Side-chain changes in a minibinder against a TspO/MBR related protein

Our target is a TspO/MBR related protein from Staphylococcaceae, a member of a family of helical membrane proteins.

Target sequence: MKPIIQFVFHLVTPLILGKAVGKLSTKSAPRQYKKLKQPPFAPPRKIFAPMWTFLYLTMGLAHALVKRKGDRKASRLFKVHLMINYTWSFLFFRLRKRQLALVNSIMIWVTMYAVLVKFFKVSRLAGIILLPYTLWTTFAAYLTLGSWYLNRAK

Starting binder, 88 residues: QSLIEFVIFIMARSDNPIIRAGAPKMKRIVAKYDAILAPLRAKLAALRAKYGDPDHPEVVAQEDEVNDVEIEELLQLLRIMMYAYMND

Computed backbone of the complex, before any changes:
């Protein structure tokens, strides 16, 4: 009973926290996103919510597998990374600090690579499950840089 | 709503005493804000029925009041959930 409850807690918590942070951060996000010039291949706003739902679930699953193996360092690094991830929404949408959001995106990318390496060392499956998120964070860094560059006078 | 209750359910059954202690704190916050929000939501429903226009200034003002209180609740719940998660 309790091992399953612990696994479910780790699986769903990143998504629940992400939804809460998203709600607090992006109340006006549709209008903000529409007004900003976006770099090539920027996705429509309507796909962000389903994409992040999917990604937070895969991140939760990968972390739950690592936590089950008992690796505290990999788990702690992932949690720190996740908090940096949530900060981006506040910086970009709520606080409208696009330069700080760019710096935060670099921190997300660097710490995500470190997490990926550690997750692969602990569990190959956890590392593979995390790969879609790593690709998305690389793309998100591109979007953040492009949005900052195209709107730097604002 | 159901996600918050699910999280409270999971936290209450955790082996980690820090996580487990968060569950009654979140329950108290939900109960507090349910009591505060109930009359505000009832007033909103009455105003929507009275005016029929979703853009009527009194309807919009009441929607803003409900939303502000909901955000207060969410901030308090988020603090507890993040603390529990980071101390897991």
């Amino acid at each position: 009973m309790k091992p399953i409850i612990q696994f479910v807690f780790h699986l769903v918590t990143p998504l629940i926290l992400g939804k809460a942070v998203g709600k607090l951060s992006t109340k006006s996000a549709p209008r903000q996103y529409k007004k900003l010039k976006q770099p090539p291949f920027a996705p429509p706003r309507k796909i962000f919510a389903p994409m992040w739902t999917f990604l937070y679930l895969t991140m939760g699953l990968a972390h739950a597998l690592v936590k089950r193996k008992g690796d505290r360092k990999a788990s702690r690094l992932f949690k720190v990374h996740l908090m940096i991830n949530y900060t981006w929404s506040f910086l970009f949408f709520r606080l409208r600090k696009r330069q700080l959001a760019l710096v935060n995106s670099i921190m997300i990318w660097v710490t995500m690579y470190a997490v990926l390496v550690k997750f692969f060392k602990v569990s190959r499956l956890a590392g593979i499950i995390l790969l879609p998120y790593t690709l998305w964070t690389t793309f998100a860094a591109y979007l953040t840089l492009g949005s900052w560059y195209l709107n730097r006078a604002k | 709503q159901s996600l918050i209750e699910f999280v409270i359910f999971i936290m209450a059954r955790s082996d980690n005493p820090i996580i487990r202690a968060g569950a009654p704190k979140m329950k108290r916050i939900v109960a507090k804000y349910d009591a505060i929000l109930a009359p505000l939501r009832a007033k909103l429903a009455a105003l929507r029925a009275k005016y029929g226009d979703p853009d009527h200034p009194e309807v919009v003002a009441q929607e803003d009041e409900v939303n502000d209180v909901e955000i207060e609740e969410l901030l308090q719940l988020l603090r507890i959930m993040m603390y529990a998660y980071m101390n897991d």

The site is mostly helical, lying along target residues Lys2 to Lys27 and parts of His63 to Tyr86, and it mixes hydrophobic side chains with lysines. All structures and binding outcomes here are computed predictions, not measurements. Each trial changes one binder residue in the current lead, initially the starting design.

Q: Binder Met86, in helix 3, rests against target Lys79 and Met83. Where does Met86Asp belong: stronger binder, weaker binder, or no change?

A: A far weaker binder, by prediction. No reliable pose emerges, but a short, charged side chain probably cannot replace methionine's nonpolar packing.

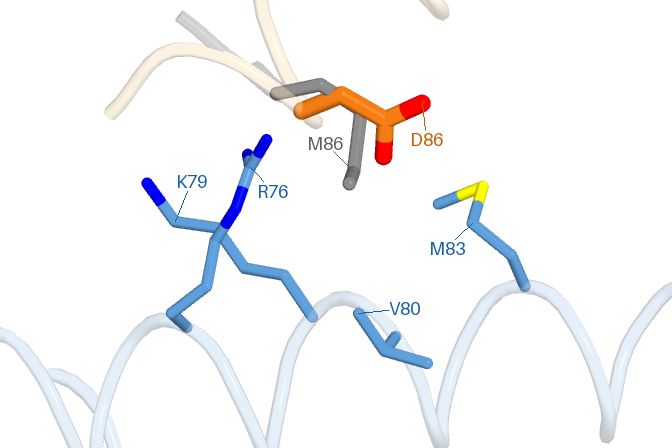
Met86Asp overlaid on the earlier pose near target Lys79 and Met83, with the old side chain gray, the new one orange and target residues blue. In every panel, a dashed line is a polar contact in that particular model; some don't hold up in repeat predictions, and the text doesn't count them.

Q: Binder Tyr85 touches target Phe9, Thr13, Leu17, Lys79 and Leu82, with hydrogen bonds to His63 and, through backbone, Lys79. What happens to affinity with Tyr85Met?

A: Predicted affinity falls, and the binder's placement becomes uncertain. Methionine is hydrophobic, but may fill this pocket less well than a broad ring.

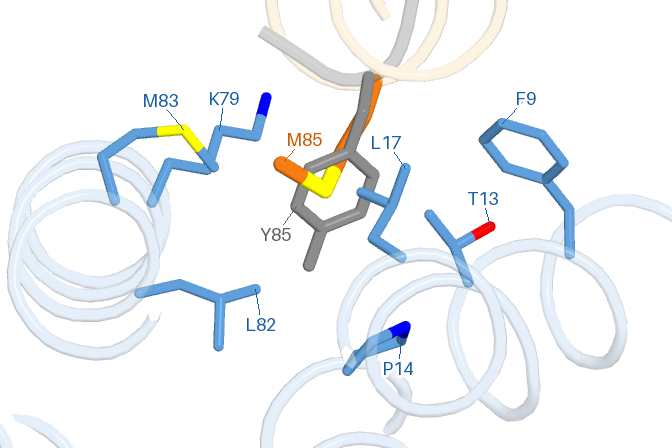
Tyr85Met among target residues including Phe9, Thr13, Leu17 and Leu82.

Q: Binder Asp15, in a loop, only grazes target Lys2 and Gln6. Can we regard Asp15Glu as beneficial?

A: No, it is predicted to be inconsequential. Glutamate reaches target Met1, but that peripheral contact apparently adds little.

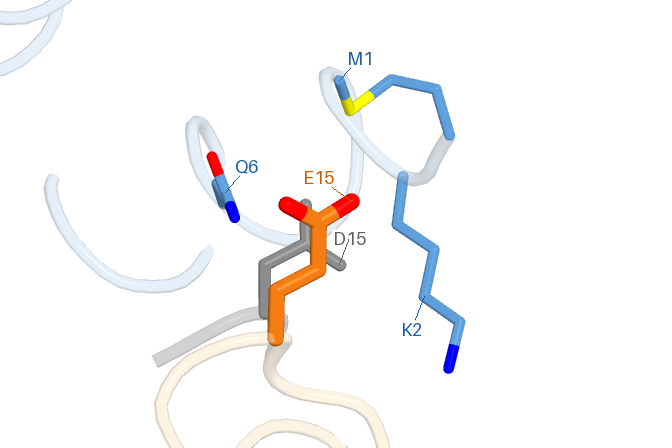
Asp15Glu beside target Met1, Lys2 and Gln6.

Q: Binder Met81 lies against target Ile16 and Leu17. Is the Met81Trp variant a stronger binder?

A: No, it is modelled as weaker, with no dependable pose. Tryptophan's rigid bulk may not fit where flexible methionine does.

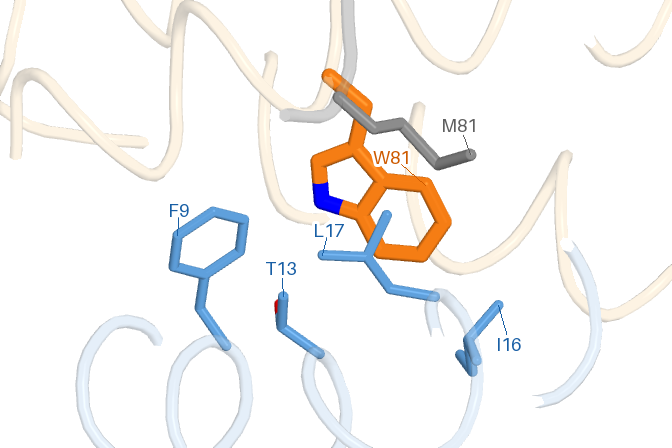
Met81Trp with target Phe9, Thr13, Ile16 and Leu17.

Q: Binder Asn67, in helix 3, just brushes target Lys27. How would you sort Asn67Tyr: stronger, weaker, or no change?

A: No change is predicted. Tyrosine meets target Lys27 and hydrogen-bonds to the backbone of target Lys23. Binder Leu3 also reaches target Lys19, and binder Asp64 pairs with target Lys27, so added contacts need not improve a design.

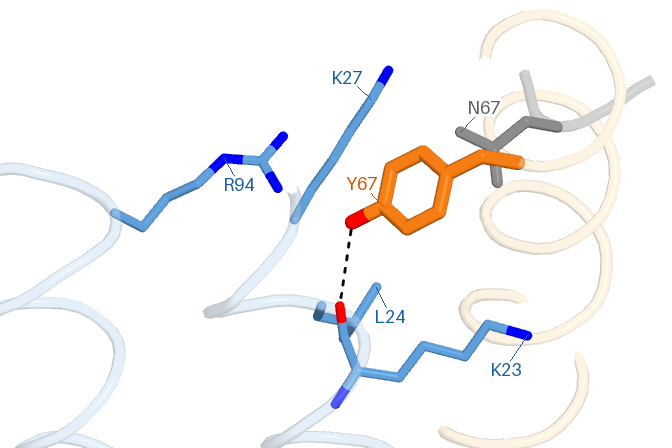
Asn67Tyr near target Lys23, Leu24, Lys27 and Arg94.

Q: Return to binder Tyr85, nestled among target Phe9, Thr13, Leu17, Lys79 and Leu82. What does Tyr85Gln do to affinity?

A: Computed affinity falls sharply, and the pose is unreliable. Glutamine can hydrogen-bond but, like methionine, lacks a ring, suggesting that aromatic packing matters here.

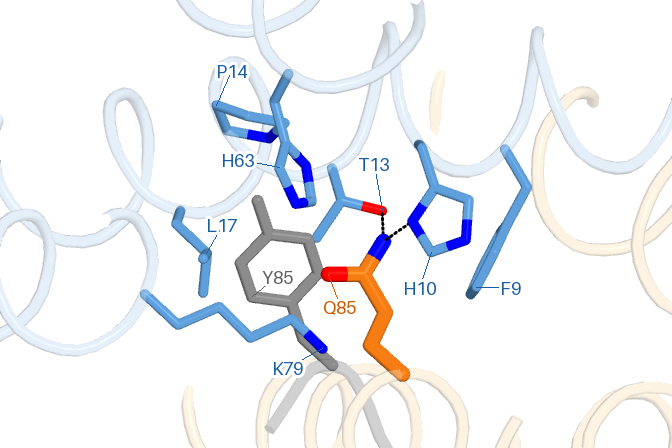
Tyr85Gln among target residues including Phe9, Thr13, His63 and Lys79.

Q: Binder Asn67 still makes only glancing contact with target Lys27. Does Asn67Asp benefit engagement?

A: No, it makes little predicted difference. Aspartate lies against that lysine and forms a salt bridge, whose value may be offset by the cost of shedding water.

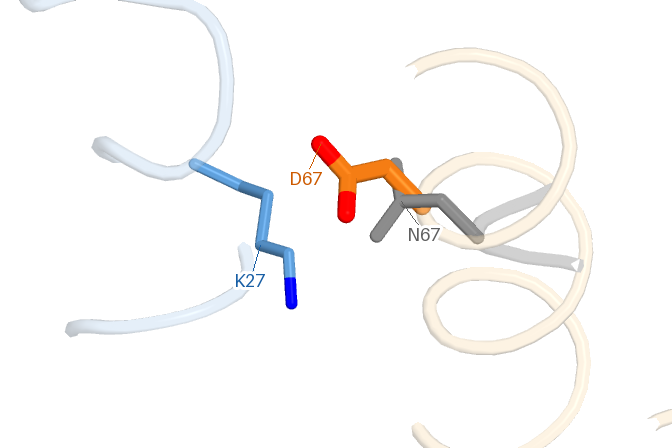
Asn67Asp beside target Lys27.

Q: Binder Phe6, in helix 1, leans on target Val8. Does the Phe6Tyr variant bind more strongly?

A: No, it is expected to bind about as well. The ring still meets target Val8, and the added hydroxyl seems to contribute little.

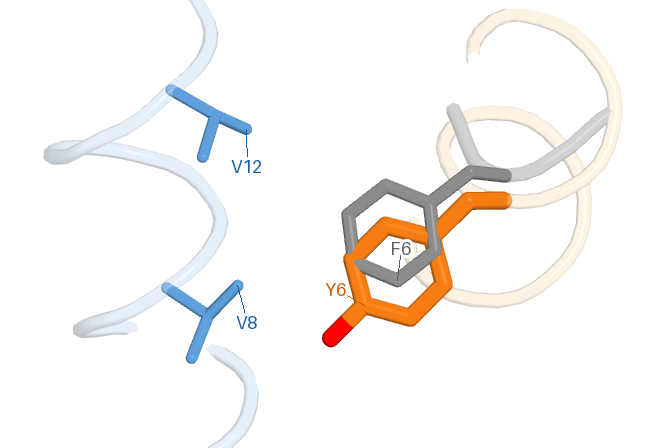
Phe6Tyr with target Val8 and Val12.

Q: Binder Leu74, in helix 3, contacts target Ala20, Lys23 and Leu24. Which bin takes Leu74Thr: stronger, weaker, or no change?

A: Far stronger, by prediction, and this variant becomes the current lead. Threonine keeps the same partners, while binder Leu78 gains target Ala20. Binder Met81 loses target Leu17, binder Met82 loses target Tyr86, and binder Tyr85 loses its hydrogen bond to target His63. A smaller side chain may let the helices settle together better, though the contacts hardly explain so large a gain.

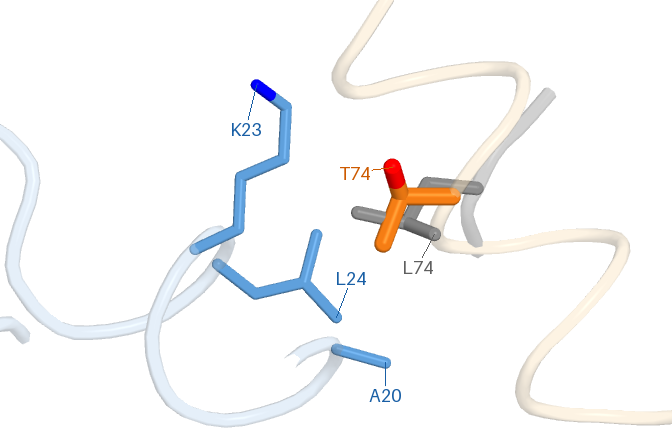
Leu74Thr with target Ala20, Lys23 and Leu24.

Q: Binder Met11, in helix 1, touches target Phe9. How does affinity respond to Met11Phe?

A: Modelled affinity holds steady. Phenylalanine meets the same ring, so either hydrophobic side chain seems adequate.

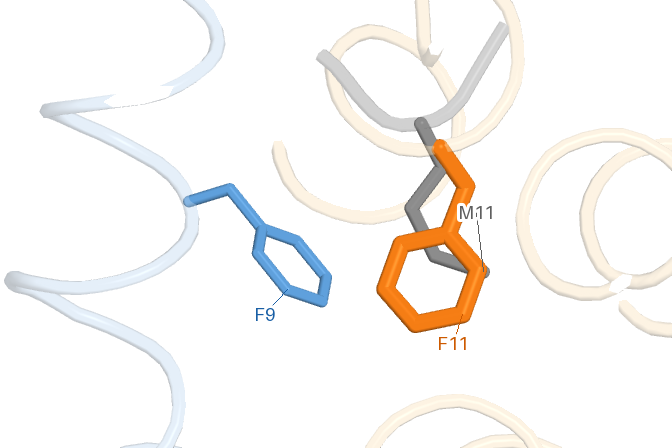
Met11Phe beside target Phe9.

Q: Binder Ser14, in a loop, has no lasting contact with the target. Can Ser14Gln count as beneficial?

A: No, its computed effect is negligible. Glutamine touches target Gln6 and Phe9 and hydrogen-bonds to the backbone of target Ile5. Binder Leu3, Ile71 and Met81 gain target Lys19, Leu24 and Leu17, respectively. Why these additions bring no benefit is unclear.

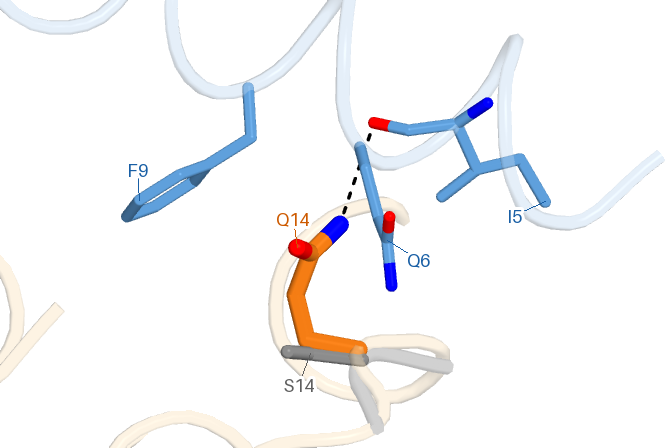
Ser14Gln near target Ile5, Gln6 and Phe9.

Q: Binder Ile80, in helix 3, also lacks a regular target partner. Is Ile80Val a stronger binder?

A: No, predicted binding is about the same, probably because valine also stays out of the interface. Elsewhere, binder Leu3 gains target Lys19, and binder Asp15 loses a salt bridge to target Lys2.

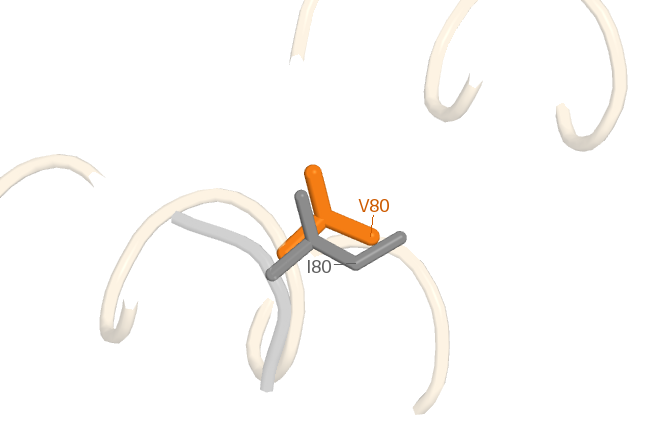
Ile80Val, with no target residue close enough to draw.

Q: Binder Ile19, in helix 2, sits against target Phe9. Where would you place Ile19Thr: stronger, weaker, or no change?

A: Stronger in the prediction, so it joins Leu74Thr in the current lead. Threonine still touches target Phe9. Binder Val7 and Ile71 gain target Phe9 and Leu24, respectively, and binder Arg13 gains a backbone hydrogen bond with target Lys2. Binder Tyr85 loses target Phe9, and binder Asp88 loses its salt bridge to target Lys79. Perhaps the smaller residue lets its neighbors repack around the target's ring.

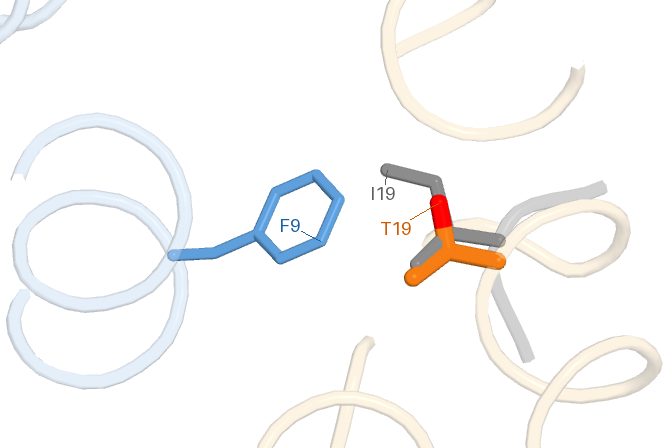
Ile19Thr beside target Phe9.

Q: Binder Ile71 rests on target Leu24. What happens to affinity when we introduce Ile71Leu?

A: Predicted affinity stays level. Leucine meets target Lys23 and Lys27 instead, while binder Glu70 loses its salt bridge to target Lys23, apparently an even trade.

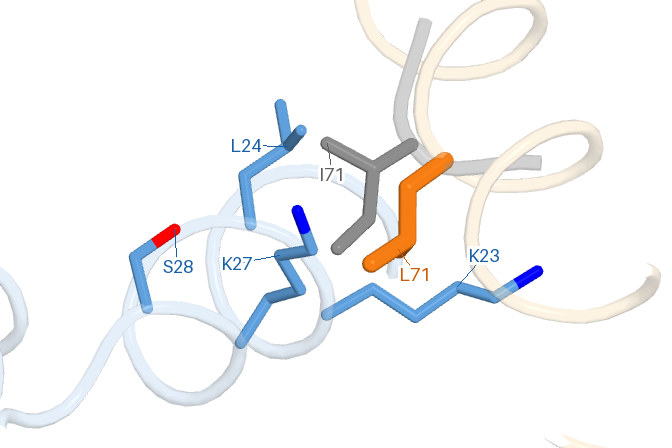
Ile71Leu near target Lys23, Leu24, Lys27 and Ser28.

Q: Binder Asp64, in helix 3, forms a salt bridge with target Lys27. Is Asp64Gln beneficial for engagement?

A: No, it is modelled as inconsequential. Glutamine finds no steady partner, binder Arg13 loses its bond to target Lys2, and binder Met81 loses target Thr13. This outlying salt bridge seems dispensable.

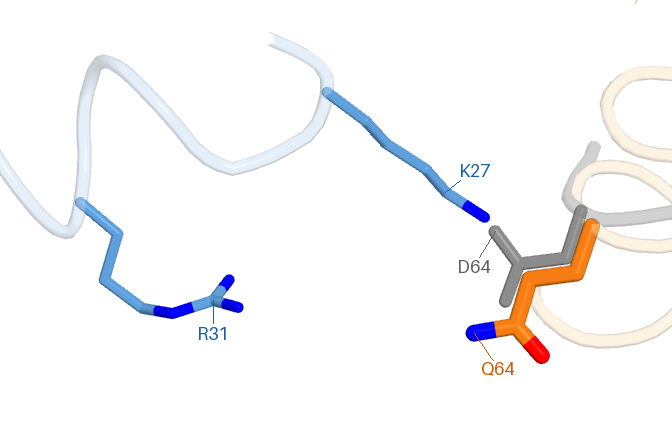
Asp64Gln with target Lys27 and Arg31.

Q: Binder Asp88, at the chain's end, touches target Phe9 and His10 and has a backbone hydrogen bond with target Lys67. Is Asp88Glu a stronger binder?

A: No, it is predicted to be weaker. Glutamate keeps target Phe9 and Lys67 but loses His10. Binder Val7 and Thr19 lose target Phe9, and binder Arg13 loses its bond to target Lys2, although binder Met81 and Tyr85 regain target Leu17 and Phe9, respectively. With charge unchanged, the extra length probably disturbs the fit.

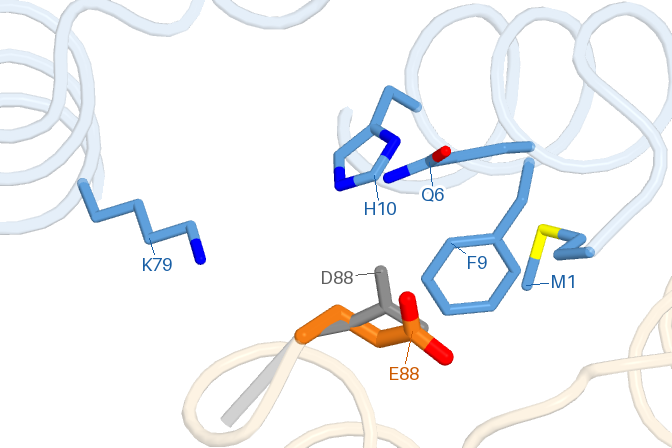
Asp88Glu near target residues including Phe9, His10 and Lys79.

Q: Binder Val7, in helix 1, contacts target Phe9 and Ile16. Does Val7Leu sort as stronger, weaker, or no change?

A: Stronger, as computed, and it enters the current lead. Leucine keeps both partners, and its longer reach may fill the space between them better. Binder Phe6, Met81 and Tyr85 gain target Val12, Leu17 and Phe9, respectively, while binder Arg13 loses its bond to target Lys2 and binder Met81 loses target Thr13.

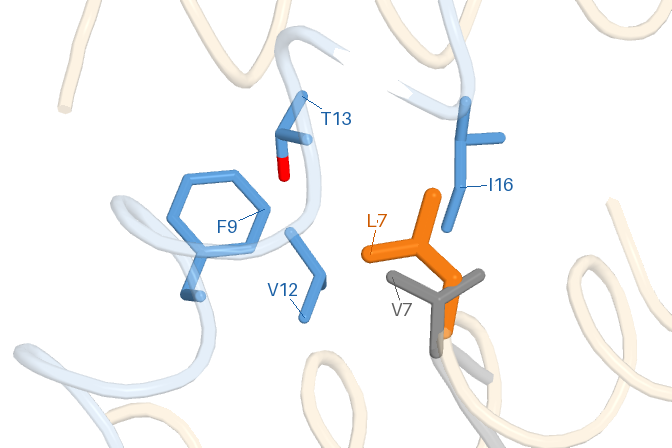
Val7Leu with target Phe9, Val12, Thr13 and Ile16.

The best design in this series combines Leu74Thr, Ile19Thr and Val7Leu. Its interface is confidently modelled, and it is predicted to bind far better than the starting design.

Final sequence: QSLIEFLIFIMARSDNPITRAGAPKMKRIVAKYDAILAPLRAKLAALRAKYGDPDHPEVVAQEDEVNDVEIEETLQLLRIMMYAYMND

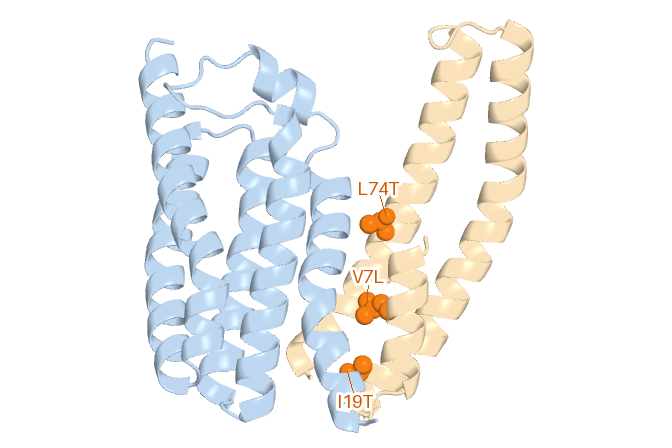
The whole final complex, with the target pale blue, the binder pale orange and side chains that differ from the start as orange spheres.

For this target, the predictions favor a closely fitted, largely hydrophobic binder face. Binder Phe6, Leu7, Ile10 and Met11 cover the target helix from Ile5 to Ile16, with leucine preferred over valine at position 7. Binder Leu78, Met81, Met82 and Met86 extend that face, and aromatic Tyr85 sits between target helices. Small threonines are favored at binder position 74, opposite target Ala20 and Leu24, and at position 19, beside target Phe9. Binder position 88 does better with the short aspartate, next to target His10.

The predictions argue against aspartate at binder position 86, tryptophan at 81, glutamate at 88 and loss of the ring at 85. They show little reward for extra polar contacts around the rim, and favor side chains whose size and shape suit the hydrophobic center of the site.